Designing a minibinder against Shewanella TusB

The target was TusB, a sulfurtransferase complex subunit from Shewanella.

Target sequence: MNVLHHISTSTNQDNALAVCLAYVQQDDTIVLSGDAVYPLAQGLQQHDYLHQYSVKLIENDVVARGLSEHYQNHQLISYDEFVSLTLVHKKVISW

Starting binder, 63 residues: MLETFLKYYDRLKKSGLSSEEKADRAKVYYEFMKRDGLTKEGVDEFIEYYNKVRDEIEKAESQ

The predicted pose of the binder on its target:
């Protein structure tokens, strides 16, 4: 069963991403929004989950925080793409 | 932003998903809308629809 995992808080705010990573499976997708787009820049120092799993970031949140140079274009998704992803996954969990 | 998610709400209505699966997605869309400054009226309308769909399913299952 493929699950879409939605994370909206930074690692400085809570442990949502860390808990999500304990449950995520290979055919799941992780979507980062809001302040969670910061952890990918810092998470690269501690854990290489970007290479292990399908990770996407909401483009509007990345641009608003000035982080566009830190991510590849294929990782950035629009709200429209996010909705499409939710429709093709069996379950959606917000952490 | 509200108009965008109301359009995607319509896509969700027309999907082949179960009502439970639709409710799960609607909850996530609502969190985005709330965070991004949705109007109270738009949020209330969105919630009312999904509660209505859930109630209709419960009635069908109890028959």
């Amino acid at each position: 069963m493929n699950v879409l995992h939605h994370i909206s808080t930074s690692t400085n705010q809570d442990n949502a991403l860390a808990v999500c990573l304990a449950y995520v499976q290979q055919d799941d997708t992780i979507v980062l929004s809001g302040d969670a787009v910061y952890p990918l820049a810092q998470g690269l120092q501690q854990h290489d989950y970007l290479h292990q799993y399908s990770v996407k970031l909401i483009e509007n949140d990345v641009v608003a925080r000035g982080l566009s140079e830190h991510y590849q274009n294929h990782q950035l998704i629009s709200y429209d793409e996010f909705v499409s992803l939710t429709l093709v996954h069996k379950k959606v969990i917000s952490w | 932003m509200l108009e965008t998610f109301l359009k995607y709400y319509d896509r969700l209505k027309k999907s082949g998903l179960s009502s439970e699966e639709k409710a799960d997605r609607a909850k996530v869309y609502y969190e985005f809308m709330k965070r991004d400054g949705l109007t109270k009226e738009g949020v209330d309308e969105f919630i009312e629809y999904y509660n209505k769909v859930r109630d209709e399913i419960e009635k069908a299952e109890s028959q």

All structures and binding effects described here were computed, and experiments would be needed to confirm them.

The first trial made the replacement Asp24Gln in the binder's second helix, where the aspartate had no steady contact with TusB. Predicted binding was about unchanged. Gln24 lay against target Val92 and hydrogen bonded to its backbone, but this brought no evident benefit, and the starting sequence remained the working design.

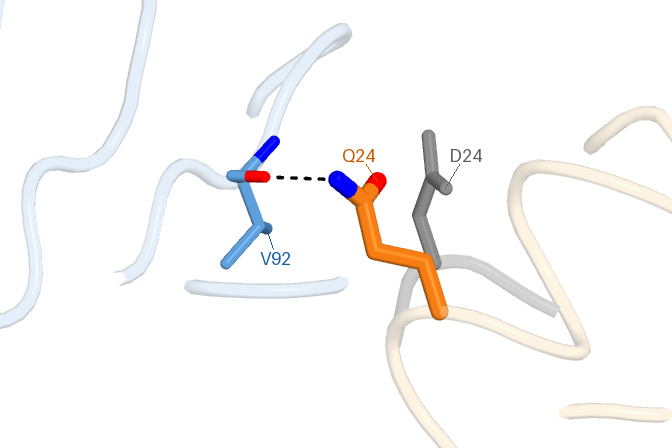
Asp24Gln beside target Val92, with the old side chain in gray, the new one in orange and the target in blue. Here and below, any dashes link polar atoms that lie close in one sampled model; the discussion ignores those that don't recur across predictions.

Tyr29Val, in the same helix, replaced a ring that rested on target Phe82, Val83 and Thr86 and hydrogen bonded to Thr86. The change was predicted to be harmless, though it was not kept. Val29 only grazed Phe82, while binder Thr4 and Tyr8 gained hydrogen bonds to target Asp80 and Thr86, respectively, which may have offset the losses.

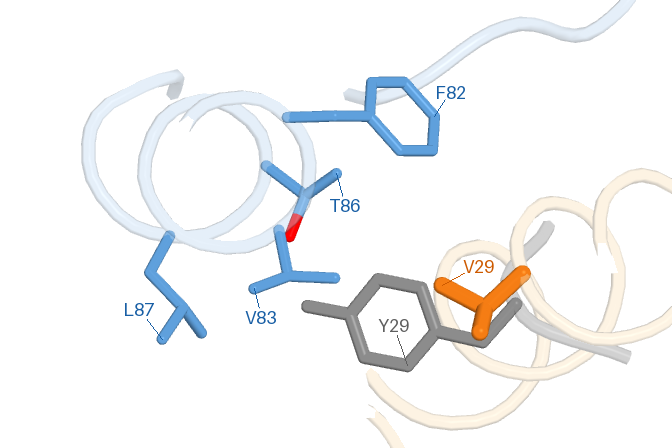
Tyr29Val with target Phe82, Val83, Thr86 and Leu87.

Next came Arg11Phe + Tyr29Leu + Phe32Arg. Besides Tyr29, this removed Arg11, which formed a salt bridge with target Asp80 and a hydrogen bond with Ser84, and Phe32, which sat among target His6, Ser33, Ile58, Tyr79 and Phe82. Predicted affinity fell, and the binder could not be placed reliably. Putting a charge into the largely nonpolar site of Phe32 was a plausible cause, although the three replacements were not separated.

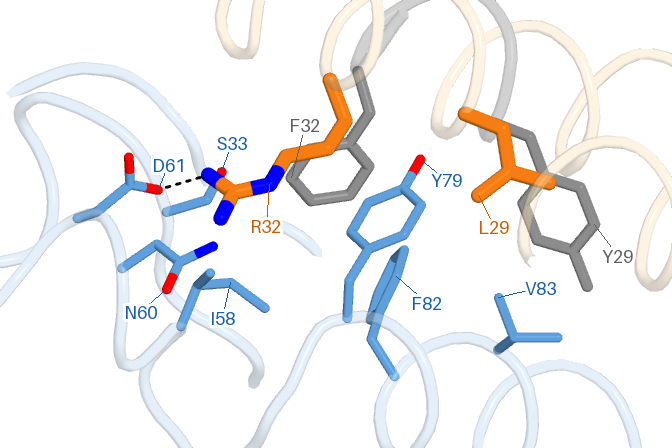
Phe32Arg and Tyr29Leu among target residues including Ile58, Tyr79, Phe82 and Val83.

Lys27Ile altered a second-helix position with no lasting target contact. It was predicted to be helpful and entered the working design. Ile27 also stayed clear of TusB, but binder Glu21 gained a salt bridge with target Lys90. The benefit was presumably indirect, perhaps arising from the packing or positioning of the helix.

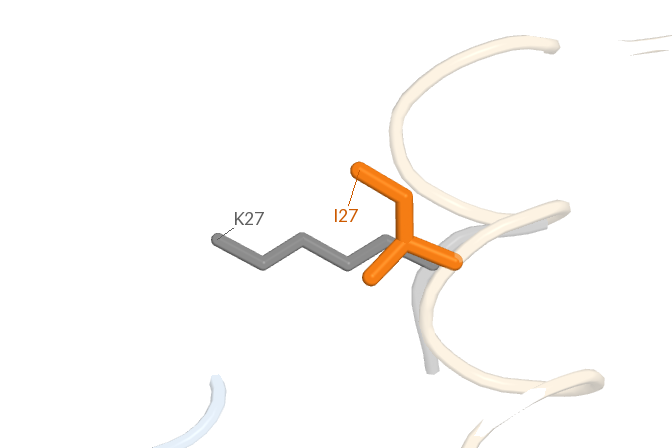
Lys27Ile, with no target residue near enough to be drawn.

In Leu17Val + Asp24Glu + Tyr29Phe, the original loop leucine brushed target Leu87, Asp24 had no steady partner, and Tyr29 touched target Val83 and Thr86. Predicted binding was much weaker, with no dependable model of the complex. Phenylalanine could not keep the tyrosine's hydrogen bond to Thr86, but valine had given it up harmlessly, so that loss alone was an unconvincing explanation.

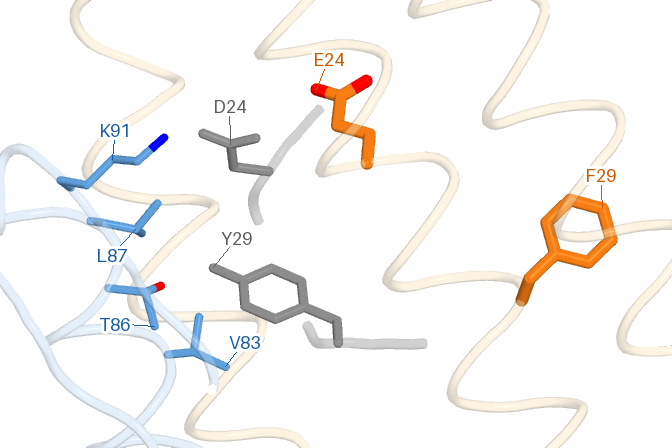
Tyr29Phe and Asp24Glu laid onto the earlier design's pose, near target Val83, Thr86, Leu87 and Lys91.

Leu17Phe enlarged the loop residue that just reached target Leu87. This was expected to hurt. Yet Phe17 settled against Leu87, and binder Met1 gained contact with target Tyr79, so the contacts did not explain the result.

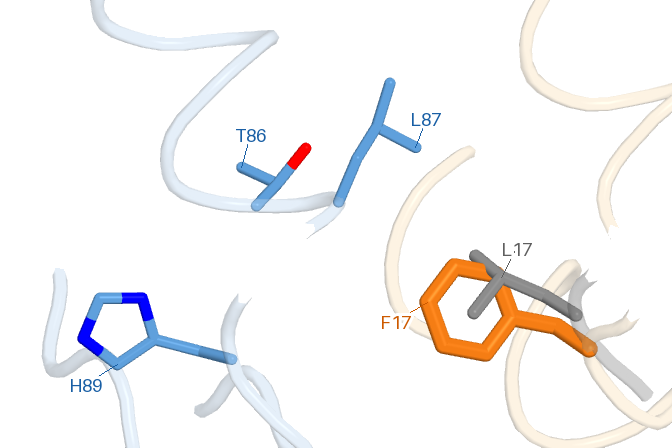
Leu17Phe with target Thr86, Leu87 and His89.

Ser18Thr added a methyl group to the neighboring loop residue, which had no regular contact with TusB. Predicted affinity fell sharply, and the binder's placement became uncertain. Threonine branches close to the backbone and may have disturbed the turn into the second helix.

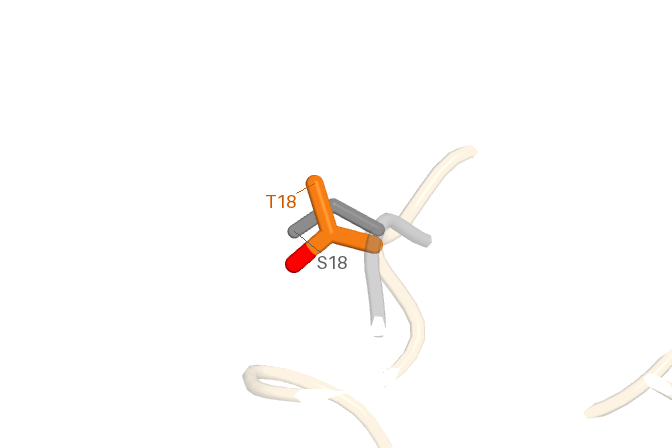
Ser18Thr, with no target residue within drawing distance.

Ile27Glu put a charge in place of the isoleucine, which lay away from the target. It was predicted to be harmful. Glu27 found no target partner, and the salt bridge from binder Glu21 to target Lys90 disappeared. Since isoleucine outperformed both lysine and glutamate, this position appeared to prefer a nonpolar side chain to either charge.

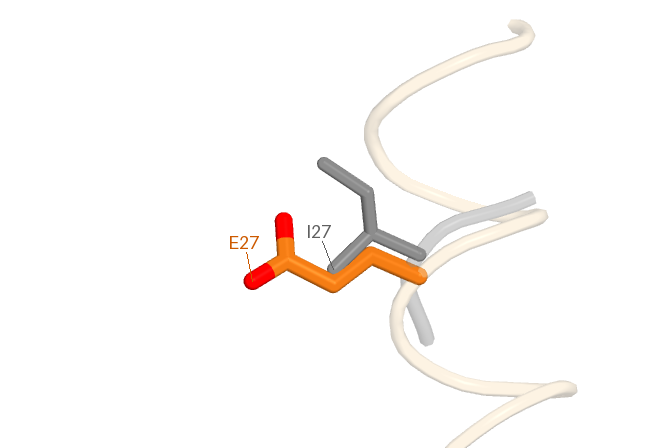
Ile27Glu, too far from the target for any of its residues to appear.

Tyr8Phe + Arg11Leu + Arg25Ile removed polar groups from both interface helices. Tyr8 lay against target Tyr79, Asp80 and Val83 and hydrogen bonded to Asp80, while Arg11 reached target Ser84 and Leu87. Arg25 hydrogen bonded to the target backbone at Thr86, His89 and Lys90. The combination was expected to hurt badly, and no reliable binding arrangement emerged. An isoleucine side chain cannot make those backbone bonds, which made Arg25Ile a reasonable but unproven suspect.

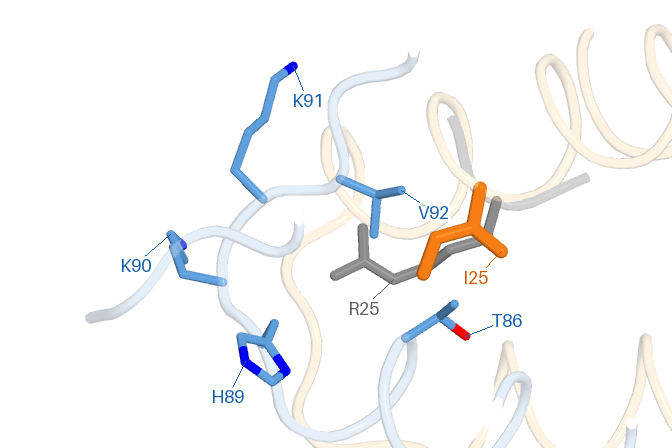
Arg25Ile superimposed on the earlier design's pose, with target Thr86, His89, Lys90, Lys91 and Val92.

Tyr8Phe + Tyr29Val + Asp36Arg replaced the tyrosines that hydrogen bonded to target Asp80 and Thr86, along with a second-helix aspartate bonded to target Tyr79. Predicted binding was stronger, and all three joined Ile27 in the working design. Phe8 now met target Val83 and Leu87, and Val29 met Val83 and Thr86. Arg36 lay along target Tyr79 and formed a salt bridge with Asp61. Elsewhere, binder Thr4 engaged target Asp80, while the Glu21 salt bridge was lost. A positive charge near Asp61 and a nonpolar ring on a hydrophobic surface both made chemical sense, but the credit belonged to the set.

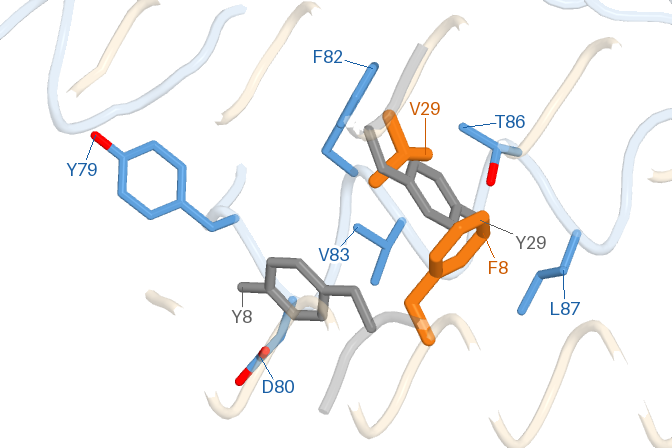
Tyr8Phe and Tyr29Val with target Tyr79, Asp80, Phe82, Val83, Thr86 and Leu87.

Asp10Glu + Leu17Phe + Lys22Arg involved three residues that had no steady hold on TusB at this stage. Predicted affinity hardly moved, and the working design stood. Glu10 and Arg22 kept the original charges and stayed off the target. Phe17 again reached target Leu87 without apparent reward.

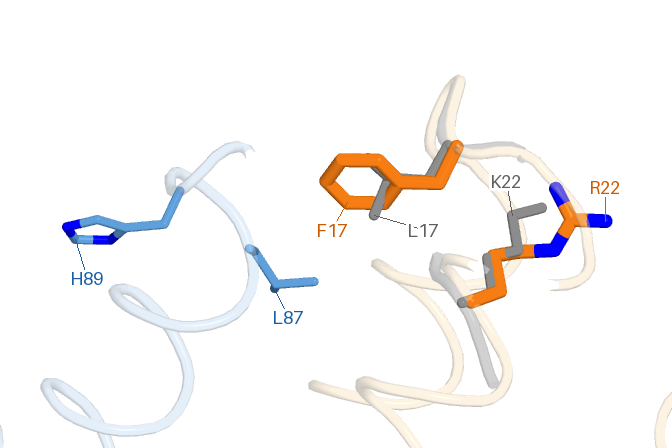
Leu17Phe and Lys22Arg with target Leu87 and His89.

Arg25Tyr exchanged the arginine that bonded to the backbone of target Thr86, His89 and Lys90 and leaned on Thr86 and Val92. It was predicted to be very harmful, leaving no trustworthy pose. A rigid, neutral ring probably could not reproduce the hydrogen bonds of a flexible, charged side chain.

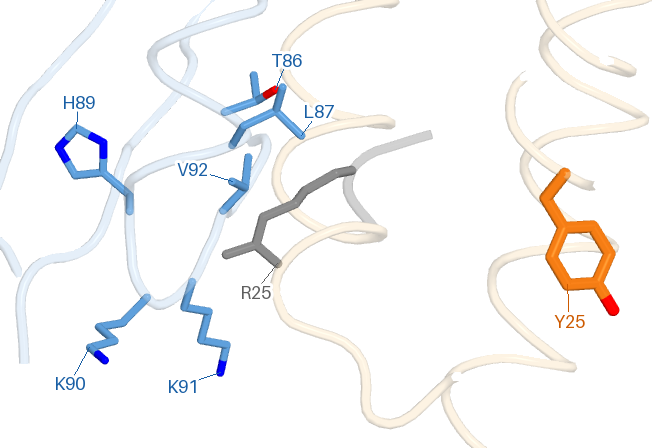
Arg25Tyr laid onto the earlier design's pose, near target residues including Thr86, His89, Lys90 and Val92.

Arg25Lys changed the same backbone-binding arginine. Predicted binding stayed about level, and arginine was retained. Lys25 kept the bonds to target Thr86 and His89 and touched Leu87, while binder Glu21 regained its salt bridge with target Lys90. The position therefore seemed to need a long, positively charged hydrogen bond donor, which neither tyrosine nor isoleucine supplied.

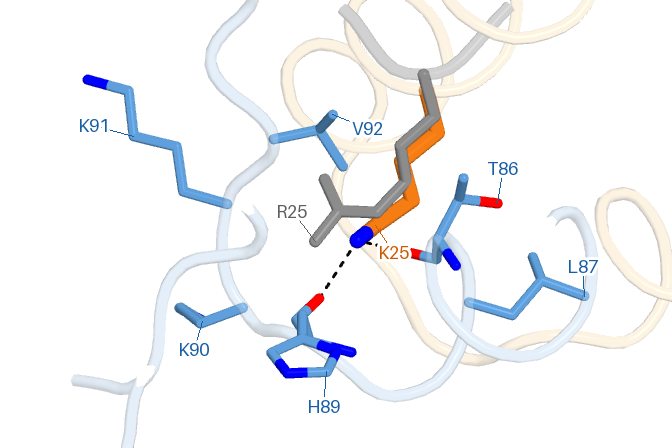
Arg25Lys among target residues including Thr86, Leu87, His89 and Lys90.

The next trial was Phe8Met + Leu12Glu + Val28Ala. Phe8 had covered target Val83 and Leu87, Leu12 had touched Leu87, and Val28 had rested on target Val92. Predicted affinity fell steeply, and the complex could not be modelled with confidence. Losing nonpolar bulk while adding a charge near Leu87 likely undermined the hydrophobic interface, though each replacement's share was unknown.

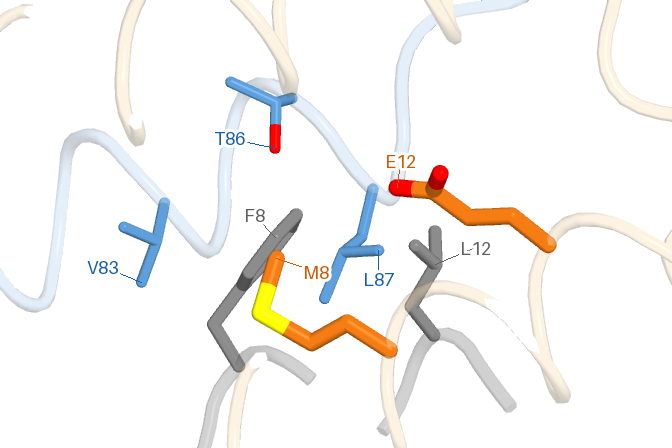
Phe8Met and Leu12Glu superimposed on the earlier design's pose, with target Val83, Thr86 and Leu87.

In Thr4Ile + Leu6Lys + Leu17Phe, only the threonine had steady target contacts, hydrogen bonding to Asp80 and touching Asp80 and Val83. Predicted binding was weaker. Ile4 still touched Asp80 but lacked the hydrogen bond, Lys6 stayed off the target, and Phe17 met Leu87. The lost bond may have mattered, but Leu17Phe had also been unfavorable alone.

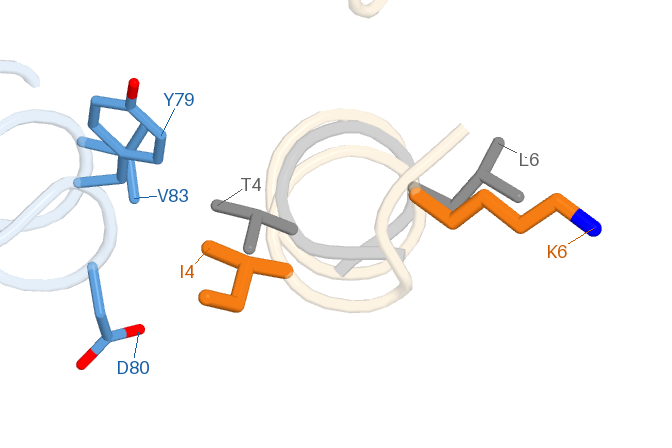
Thr4Ile and Leu6Lys with target Tyr79, Asp80 and Val83.

Gly42Met + Glu48Lys + Ser62Asn changed one loop residue and two in the third helix, none in steady contact with TusB. The set was predicted to be harmless but was not adopted. The new residues also remained outside the interface, probably explaining the tolerance.

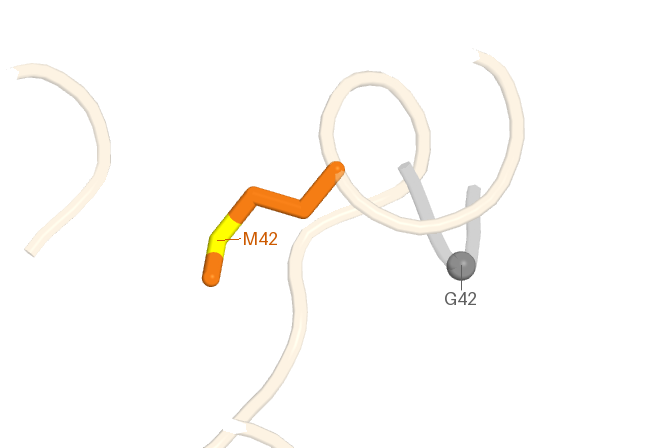
Gly42Met with the old binder laid onto the new pose and no target residue close enough to show.

Thr4Ile + Lys7Arg + Met33Phe replaced the threonine bonded to target Asp80, a first-helix lysine without a steady partner, and a second-helix methionine that skimmed target Val83. Predicted affinity rose greatly, and this became the working design. Ile4 rested on target Tyr79, Arg7 formed a salt bridge with Asp80, and Phe33 lay against Tyr79 and Val83, although binder Met1 and Leu12 lost their contacts. Arg7 may have taken over the polar role of Thr4 while the other two enlarged the nonpolar interface. The different outcomes of the two sets containing Thr4Ile showed why a replacement could not be judged from one combination.

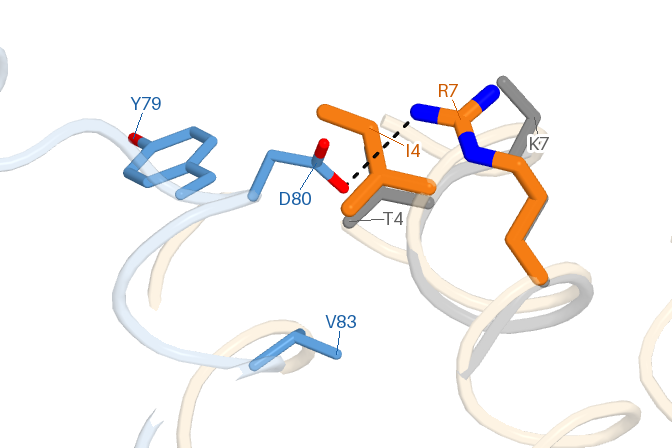
Thr4Ile and Lys7Arg with target Tyr79, Asp80 and Val83.

This was the best design overall. It carried Thr4Ile + Lys7Arg + Tyr8Phe + Lys27Ile + Tyr29Val + Met33Phe + Asp36Arg, with a confidently modelled interface and much stronger predicted binding than the starting binder.

Final sequence: MLEIFLRFYDRLKKSGLSSEEKADRAIVVYEFFKRRGLTKEGVDEFIEYYNKVRDEIEKAESQ

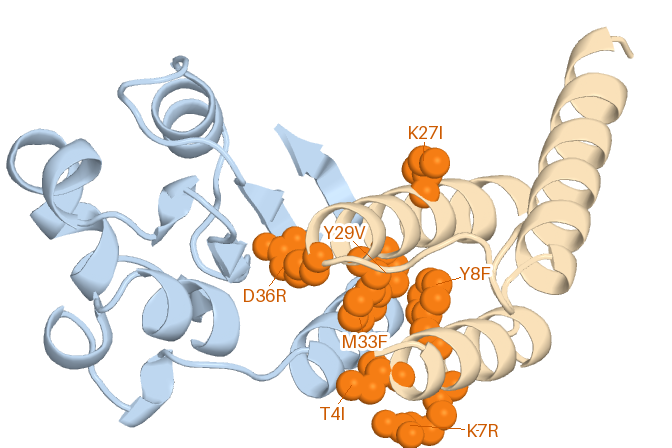
The whole final complex, with the target in pale blue, the binder in pale orange and side chains that differ from the start as orange spheres.

The predictions favored a binder that covered the TusB helix running from Tyr79 to Leu87 with nonpolar side chains. Binder Ile4, Phe8, Val29, Phe32 and Phe33 did this, with Phe32 also reaching target Ile58 and binder Val28 covering target Val92. Around this patch, the favored design placed long, positive side chains: Arg7 at target Asp80, Arg11 at target Ser84 and Arg36 at target Asp61. Most of these assignments rested on modelled contacts and grouped replacements. Single replacements gave firmer support for arginine or lysine at binder position 25, bonding to the target backbone around Thr86 and His89, and for isoleucine at position 27, outside the interface.

The predictions argued against tyrosine at binder position 25, phenylalanine at 17 and threonine at 18, and, less certainly, against isoleucine at 25 and charges at the nonpolar positions 12 and 32. Added contacts at the rim, from positions 17 and 24, were not enough to raise predicted affinity.